Designing a minibinder against a polymerase beta nucleotidyltransferase domain

The target is a polymerase beta nucleotidyltransferase domain-containing protein from Candidatus Roizmanbacteria.

Target sequence: MDSKILKQIELIGKSHNLDFVILHGSKVTGRSINPESDTDIAIYRKGGFETSEYTKLHSKFLELFGDEIDFKTLHRKNPLFLFEVIKDGQLLYGDEACYNDFIINILNRYRDIKPLLDLREKCLGKKNIQLQQLYA

Starting binder sequence: SEERERRLRELRRQLRRLKRLMRRLLRLAAEFLEDVSASSSSSSDDDDDEEEEEEAASSKEDREYLEVLSRYAALLKAQIARAEEKLAELASSS

Predicted starting complex, target first:
């Protein structure tokens, strides 16, 4: 990440009292098959954002990264989505302690739903086999 | 000196918080491994080839979750080491 861009992210984060900013997705891992992959940026602040403030933040990050940005908050997201974010997330700005606590909370939430996901997968597998047998 | 004492207190507080987070992460890892072990035992009931494919997918997700746990344990360990190093340096600098 360009140090000039990181400095700008710091200025935005302080101005809006962000707890942290995360880079995630294929650009973090370096495993992007498509060199035109979007830059995935996620932001967080305890208490959330008013719509007008979110719009201002979105505009500021668009100016910084251009049209290739996928910009989002981490509020009110399901555990499956949040796990994908933290799987390869890299802290660009913010409080390390807040970020670490967020990570552990997501890992707990994902673990809590894992048995239900495994059960659903088995049920879908059985239904598909039954359908294949019916149409044979 | 007063500044030095303030920095020491801040580092000690940071270190306590990081160690608490590490304990939470390690507890989560232990609980997950226990859950995975119990799940594997219950699946030995069915021995058909179709379940091998589903078990492989489940094993991949379990391995991926453990890899993420390991990654964040390493990050916390590094953060703790940095805080301990700074604390030792500041405490010895009279």
């Amino acid at each position: 990440m360009d140090s000039k861009i990181l400095k700008q992210i710091e200025l935005i984060g302080k101005s809006h009292n962000l707890d942290f900013v995360i880079l995630h997705g294929s650009k973090v891992t370096g495993r992007s098959i498509n060199p035109e992959s979007d830059t995935d940026i996620a932001i967080y602040r305890k208490g959330g954002f008013e719509t007008s403030e979110y719009t201002k933040l979105h505009s500021k990050f668009l100016e910084l990264f251009g049209d290739e940005i996928d910009f989002k908050t981490l509020h009110r997201k399901n555990p499956l989505f949040l796990f994908e974010v933290i799987k390869d997330g890299q802290l660009l700005y913010g409080d390390e302690a807040c970020y670490n606590d967020f990570i552990i909370n997501i890992l707990n939430r994902y673990r809590d739903i894992k048995p239900l996901l495994d059960l659903r997968e088995k049920c879908l597998g059985k239904k598909n086999i039954q359908l294949q047998q019916l149409y044979a | 000196s007063e500044e030095r004492e303030r920095r020491l207190r801040e580092l000690r507080r940071q270190l306590r918080r990081l160690k608490r987070l590490m304990r939470r992460l390690l507890r989560l890892a232990a609980e997950f491994l226990e859950d995975v072990s119990a799940s594997s035992s219950s699946s030995s009931d069915d021995d058909d080839d179709e379940e091998e494919e589903e078990e492989a997918a489940s094993s991949k997700e379990d391995r991926e979750y453990l890899e993420v746990l390991s990654r964040y344990a390493a990050l916390l360990k590094a953060q703790i080491a940095r805080a301990e190093e700074k604390l030792a340096e500041l405490a010895s600098s009279s």

All structures and binding outcomes here are computational predictions, and none comes from an assay.

Step 1. Tyr72Glu/Gln79Arg alters helix 2 of the starting design, our first baseline. Tyr72 packs against target Ile86, Tyr99 and Ile103 and hydrogen-bonds to Tyr99 and the Ile86 backbone. Gln79 touches target Glu96 and hydrogen-bonds to Asn100. With these mutations, the binder ends up binding far worse in the prediction. No reliable pose emerges. Glutamate probably suits this largely nonpolar patch poorly, though either mutation could contribute.

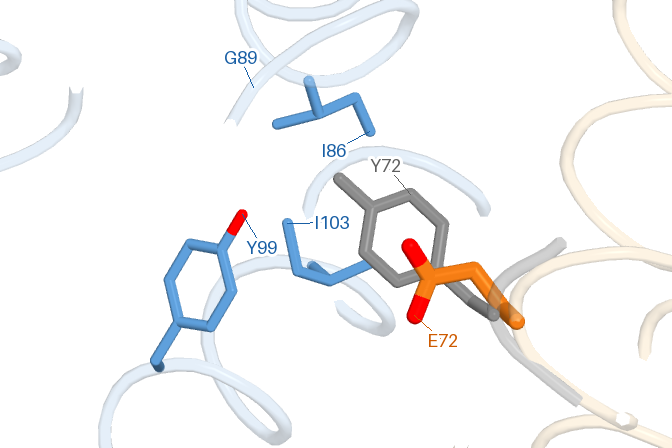
Tyr72Glu on the baseline pose near target Ile86, Tyr99 and Ile103, with the old side chain gray, the new one orange and target residues blue. Each close-up shows one of several predicted models, with close polar atoms joined by dashes; the discussion ignores those that don't recur across predictions.

Step 2. Arg17Leu/Tyr65Ile changes both helices. Arg17, in helix 1, rests on target Ala97. Tyr65 lies against target Phe83, Leu107 and Tyr110 and hydrogen-bonds to the Leu107 backbone. Carrying this pair, the binder is predicted to bind worse than the baseline. Its placement is uncertain. Isoleucine lacks tyrosine's reach and hydroxyl, which may explain the loss.

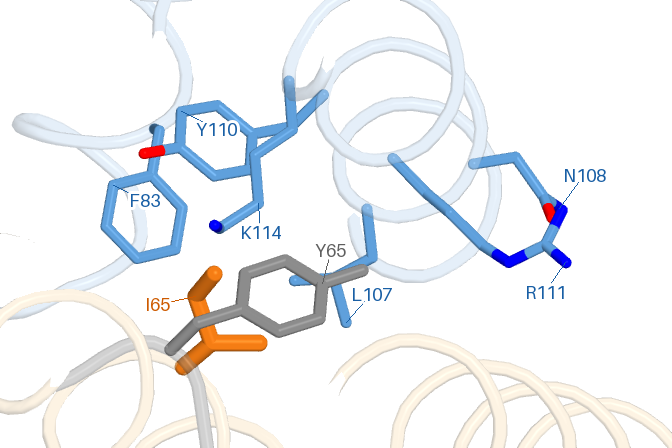
Tyr65Ile beside target Phe83, Leu107 and Tyr110.

Step 3. Leu25Tyr/Val68Asp replaces Leu25, which touches target Ile104, and Val68, which sits against target Phe83 and Lys87. The binder bearing them is expected to stick far worse than the baseline. It has no dependable pose. Aspartate against a phenylalanine ring would shed water with little compensation, and tyrosine may crowd position 25.

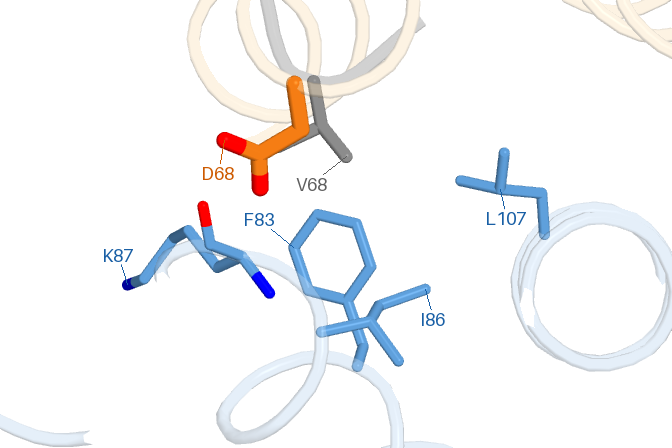
Val68Asp on the baseline pose near target Phe83, Ile86 and Lys87.

Step 4. Val68Pro/Leu69Met changes the same valine and its neighbor, which only grazes target Leu107. The computed verdict is strongly destabilizing for binding. The model cannot place the binder confidently. Proline lacks the backbone NH needed for helical hydrogen bonding, so it may distort helix 2 where it meets the target.

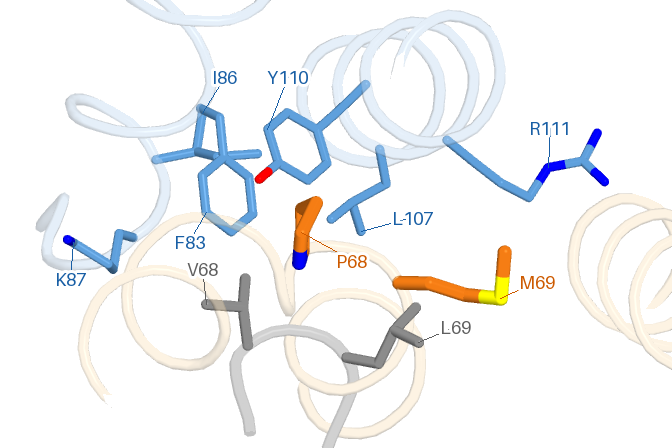
Val68Pro/Leu69Met on the baseline pose near target Phe83, Lys87 and Leu107.

Step 5. Tyr72His/Gln79Asn revisits the tyrosine on target Ile86, Tyr99 and Ile103 and the glutamine bonded to target Asn100. Here the binder ends up with weaker predicted binding. No trustworthy pose is found. Both replacements can hydrogen-bond, but both are shorter and may not reach the original partners.

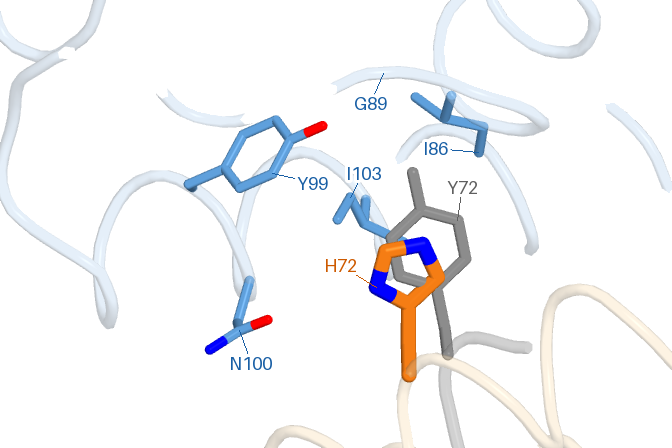
Tyr72His near target Ile86, Tyr99 and Ile103.

Step 6. Arg7Tyr/Glu54Trp replaces Arg7 in helix 1, which has no steady target contact, and Glu54 in helix 2, which touches target Lys122. Carrying these mutations, the binder is predicted to bind better, and it becomes the baseline. Neither new ring makes a lasting contact, although binder Leu18 and Leu21 now meet target Ala97. The effect may be indirect, through how helix 1 sits.

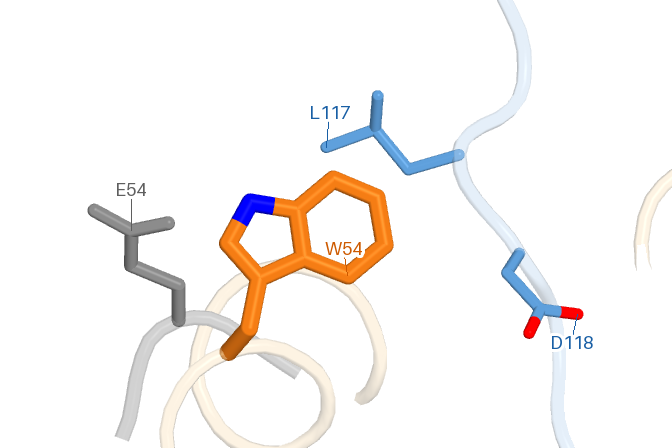
Glu54Trp near target Leu117 and Asp118.

Step 7. Val36Ala/Ser70Ala changes a residue in each helix, neither in steady contact with the target. The variant is expected to stick worse than the baseline. The alanines make no steady contact either, so the interface does not explain the result.

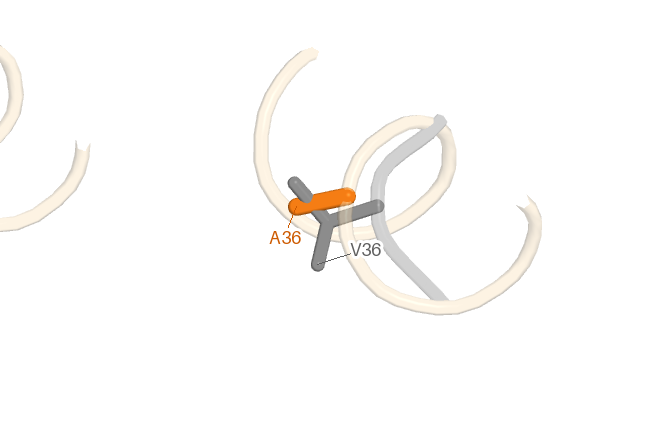
Val36Ala, with no target residue close enough to draw.

Step 8. Leu26Ile/Lys77Gln also changes a residue in each helix with no lasting target contact. The predicted verdict is strongly destabilizing for binding. The pose becomes unreliable, and the contacts offer no explanation. Isoleucine branches near the backbone and favors helices less than leucine, so the binder's own fold may suffer.

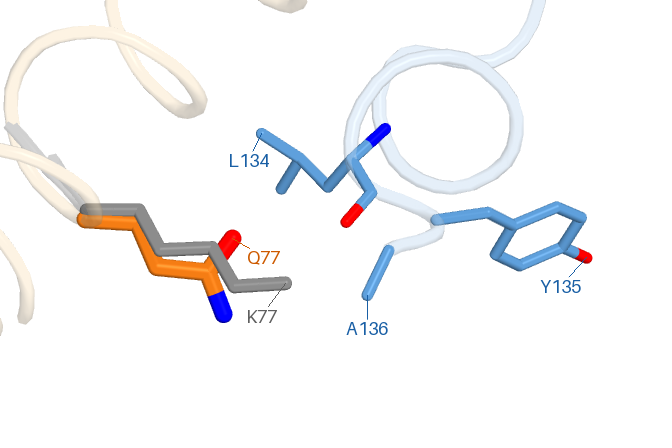
Lys77Gln on the baseline pose near target Leu134, Tyr135 and Ala136.

Step 9. Leu25Met/Glu67Val replaces the leucine on target Ile104 and a helix 2 glutamate without a steady partner. The binder ends up binding far worse in the model. No confident placement is found. Alongside step 3, this suggests that leucine's shape matters at 25, but valine's low helix propensity could also be responsible.

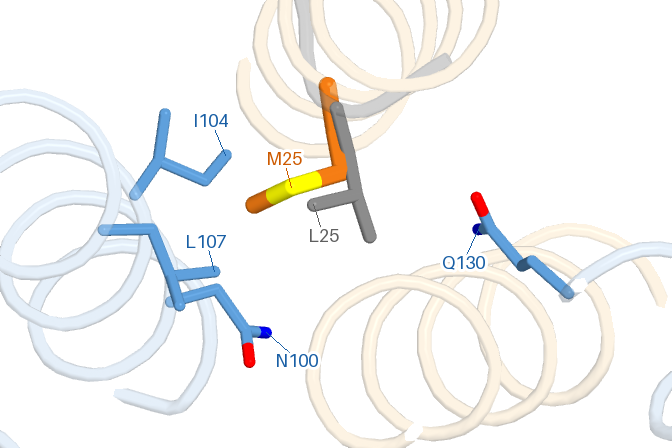
Leu25Met on the baseline pose near target Asn100, Ile104 and Leu107.

Step 10. Ser58Lys/Arg71Lys alters helix 2. Ser58 brushes target Asp118, while Arg71 lies against target Asp88 and hydrogen-bonds to the Gly89 backbone. Carrying both lysines, the binder is predicted to bind better and becomes the baseline. Lys71 bonds to the backbones of target Lys87 and Gly89, and Lys58 still only brushes Asp118. The compact amino group may fit those carbonyls well, and positive charge may help near the aspartate. Neither effect is isolated.

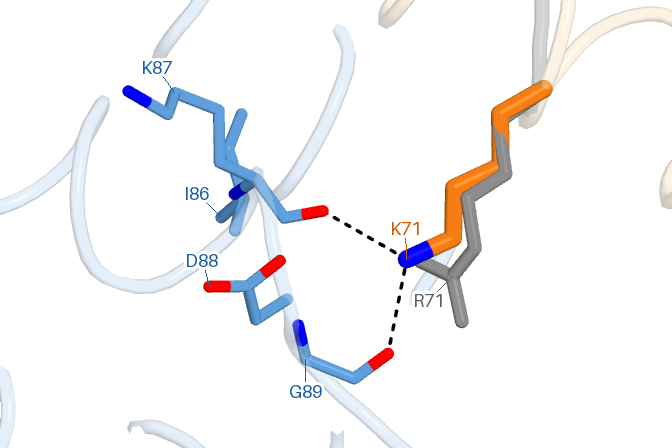
Arg71Lys beside target Ile86, Lys87, Asp88 and Gly89.

Step 11. Leu21Lys/Glu61Met replaces Leu21, which covers target Ala97, Asn100, Asp101 and Ile104, and Glu61, which forms a salt bridge with target Lys114 but lies near the like-charged Asp118. This binder is expected to stick worse than the baseline. Lys21 pairs with Asp101, bonds to the Ala97 backbone and still touches Ile104. Met61 meets target Leu117, Asp118 and Glu121. However, binder Arg17 loses target Asp95 and Ala97, and Leu18 also leaves Ala97. The new contacts apparently do not repay the looser seating of helix 1.

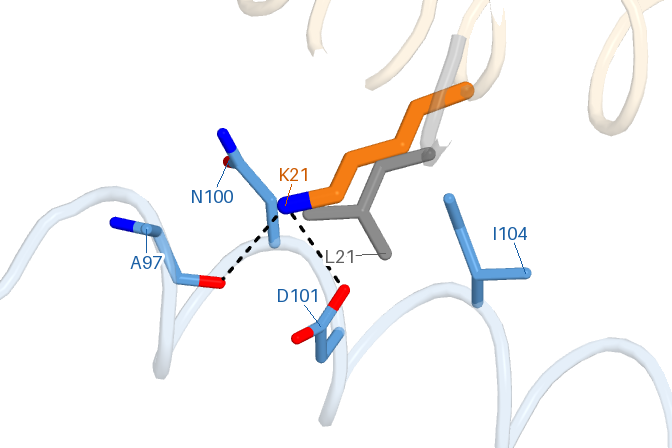
Leu21Lys among target Ala97, Asn100, Asp101 and Ile104.

Step 12. Tyr65Phe/Leu76Ile removes the hydroxyl bonded to the target's Leu107 backbone and reshapes the leucine resting on target Asn100. The computed verdict is strongly destabilizing for binding. Phe65 keeps the ring contacts but loses the hydrogen bond, and Ile76 scarcely reaches Asn100. The pose shifts, and binder Leu18 and Leu21 leave target Ala97. Together with step 2, this suggests that the hydroxyl helps position the binder, though Ile76 may share responsibility.

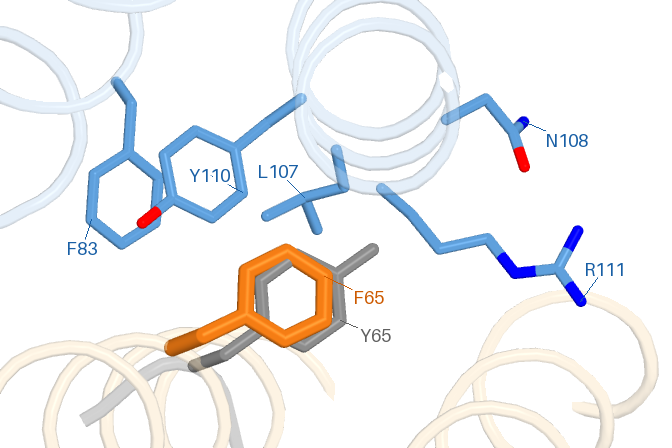
Tyr65Phe beside target Phe83, Leu107 and Tyr110.

Step 13. Leu21Phe/Arg24Lys changes two helix 1 residues touching target Ile104. Arg24 also forms a salt bridge with target Asp101 and a hydrogen bond with Asn105. The binder ends up with far weaker predicted binding. Phe21 loses Ile104, Lys24 keeps only that contact, and binder Leu76 leaves target Asn100. Lysine probably cannot span both polar partners as arginine's broad guanidinium group does, and the rigid ring may fit less well than leucine.

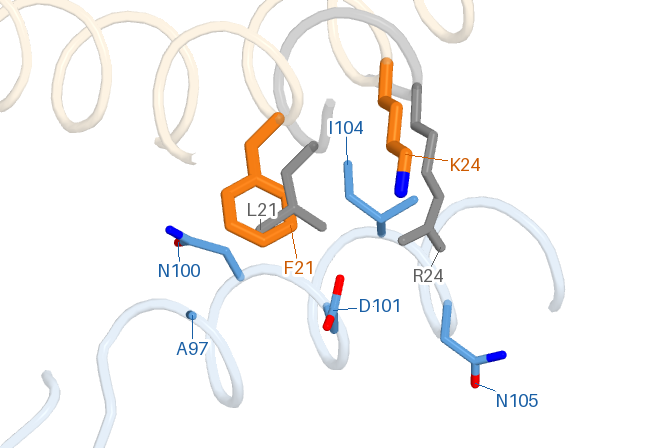
Leu21Phe/Arg24Lys near target Asp101, Ile104 and Asn105.

Step 14. Leu69Val/Gln79Lys replaces the leucine grazing target Leu107 and the glutamine that touches target Glu96 and bonds to Asn100. Carrying this pair, the binder is predicted to bind far worse than the baseline. Val69 packs against Leu107, and Lys79 forms a salt bridge with Glu96. But the Asn100 bond disappears, as do binder Arg82's bridge to Glu96 and Arg24's bond to target Asn105. Lysine seems to take over an existing pairing while giving up glutamine's own contribution.

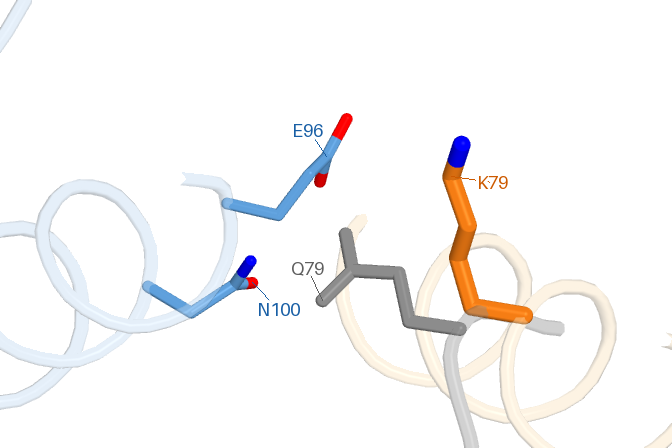
Gln79Lys near target Glu96 and Asn100.

Step 15. Glu51Asp/Tyr72Asp shortens a helix 2 glutamate paired with target Lys122 and replaces the tyrosine on target Ile86, Tyr99 and Ile103. The variant is expected to stick far worse than the baseline. It has no reliable pose. As in steps 1 and 5, a smaller, more polar residue probably cannot supply tyrosine's packing and hydrogen bonds, although each test includes another mutation.

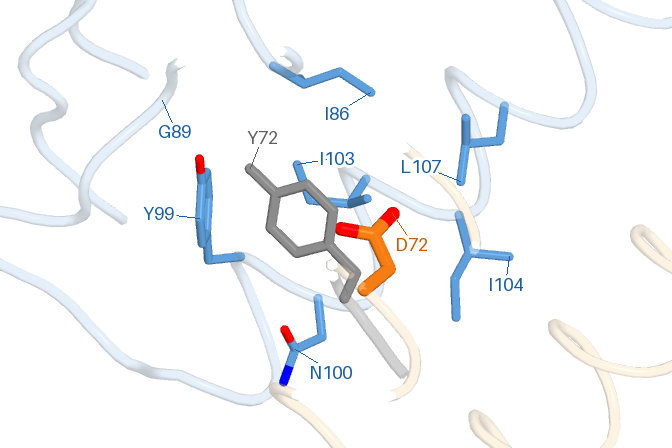
Tyr72Asp on the baseline pose near target Ile86, Tyr99 and Ile103.

Step 16. Leu18Ile/Glu61Gly changes the leucine on target Ala97 and the glutamate near target Lys114 and Asp118. The predicted verdict is stabilizing for binding, and the pair is kept. The pose shifts. Ile18 meets target Ile104, and Gly61 hardly touches Lys114. Binder Arg17 and Leu21 leave target Ala97, while Tyr7 settles against it and hydrogen-bonds to its backbone and to target Asp95. Reseating helix 1 may explain the gain. Charge removal at 61 is an incomplete explanation, since the step 11 variant also lacks that charge.

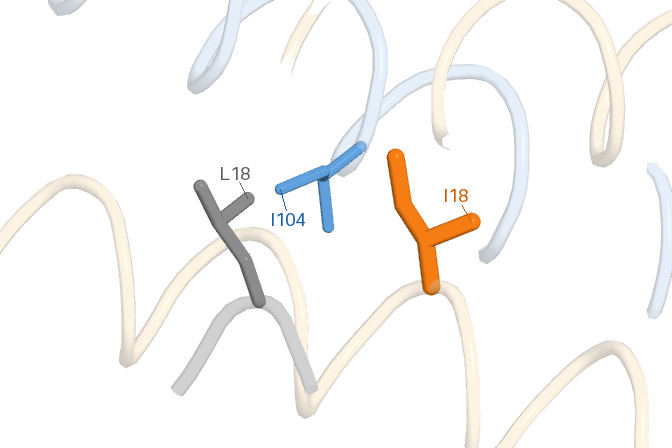
Leu18Ile beside target Ile104.

The best design carries Arg7Tyr/Leu18Ile/Glu54Trp/Ser58Lys/Glu61Gly/Arg71Lys from steps 6, 10 and 16. It has a confidently modelled interface and is predicted to bind far better than the starting design.

Final binder sequence: SEERERYLRELRRQLRRIKRLMRRLLRLAAEFLEDVSASSSSSSDDDDDEEEEWEAAKSKGDREYLEVLSKYAALLKAQIARAEEKLAELASSS

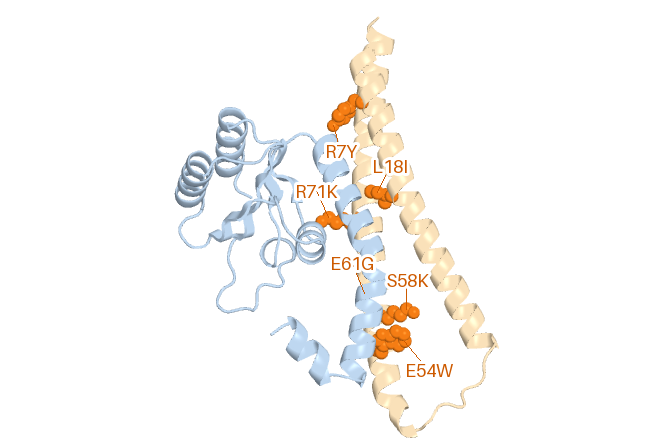
The final complex, with the target pale blue, the binder pale orange and side chains that differ from the start as orange spheres.

The predictions favor a helix 2 that combines nonpolar packing with well-placed hydrogen bonds. Tyrosine at 65 covers target Phe83, Leu107 and Tyr110, and tyrosine at 72 covers target Ile86, Tyr99 and Ile103, each also bonding to the target's backbone. Between them, a small nonpolar valine at 68 meets Phe83. Leu76 and Gln79 engage target Asn100, and Lys71 reaches the target's Gly89 backbone. Around this core, binder Asp62, Glu64 and Arg82 pair with target Lys114, Lys87 and Glu96, respectively, while Trp54 now lies against target Glu121 and Lys122.

On helix 1, the final model favors an aromatic hydrogen-bonding residue at 7 near target Asp95 and Ala97, glutamine at 14 bonding to target Asn100 and Asp101, and a nonpolar side chain at 18 against target Ile104.

Because mutations come in pairs, individual preferences remain inferences. The predictions argue against replacing either central tyrosine, putting charge or proline at 68, changing Leu21, Leu25 or Gln79, and gaining a salt bridge at the expense of existing contacts. Even conservative mutations away from the interface can lower predicted binding.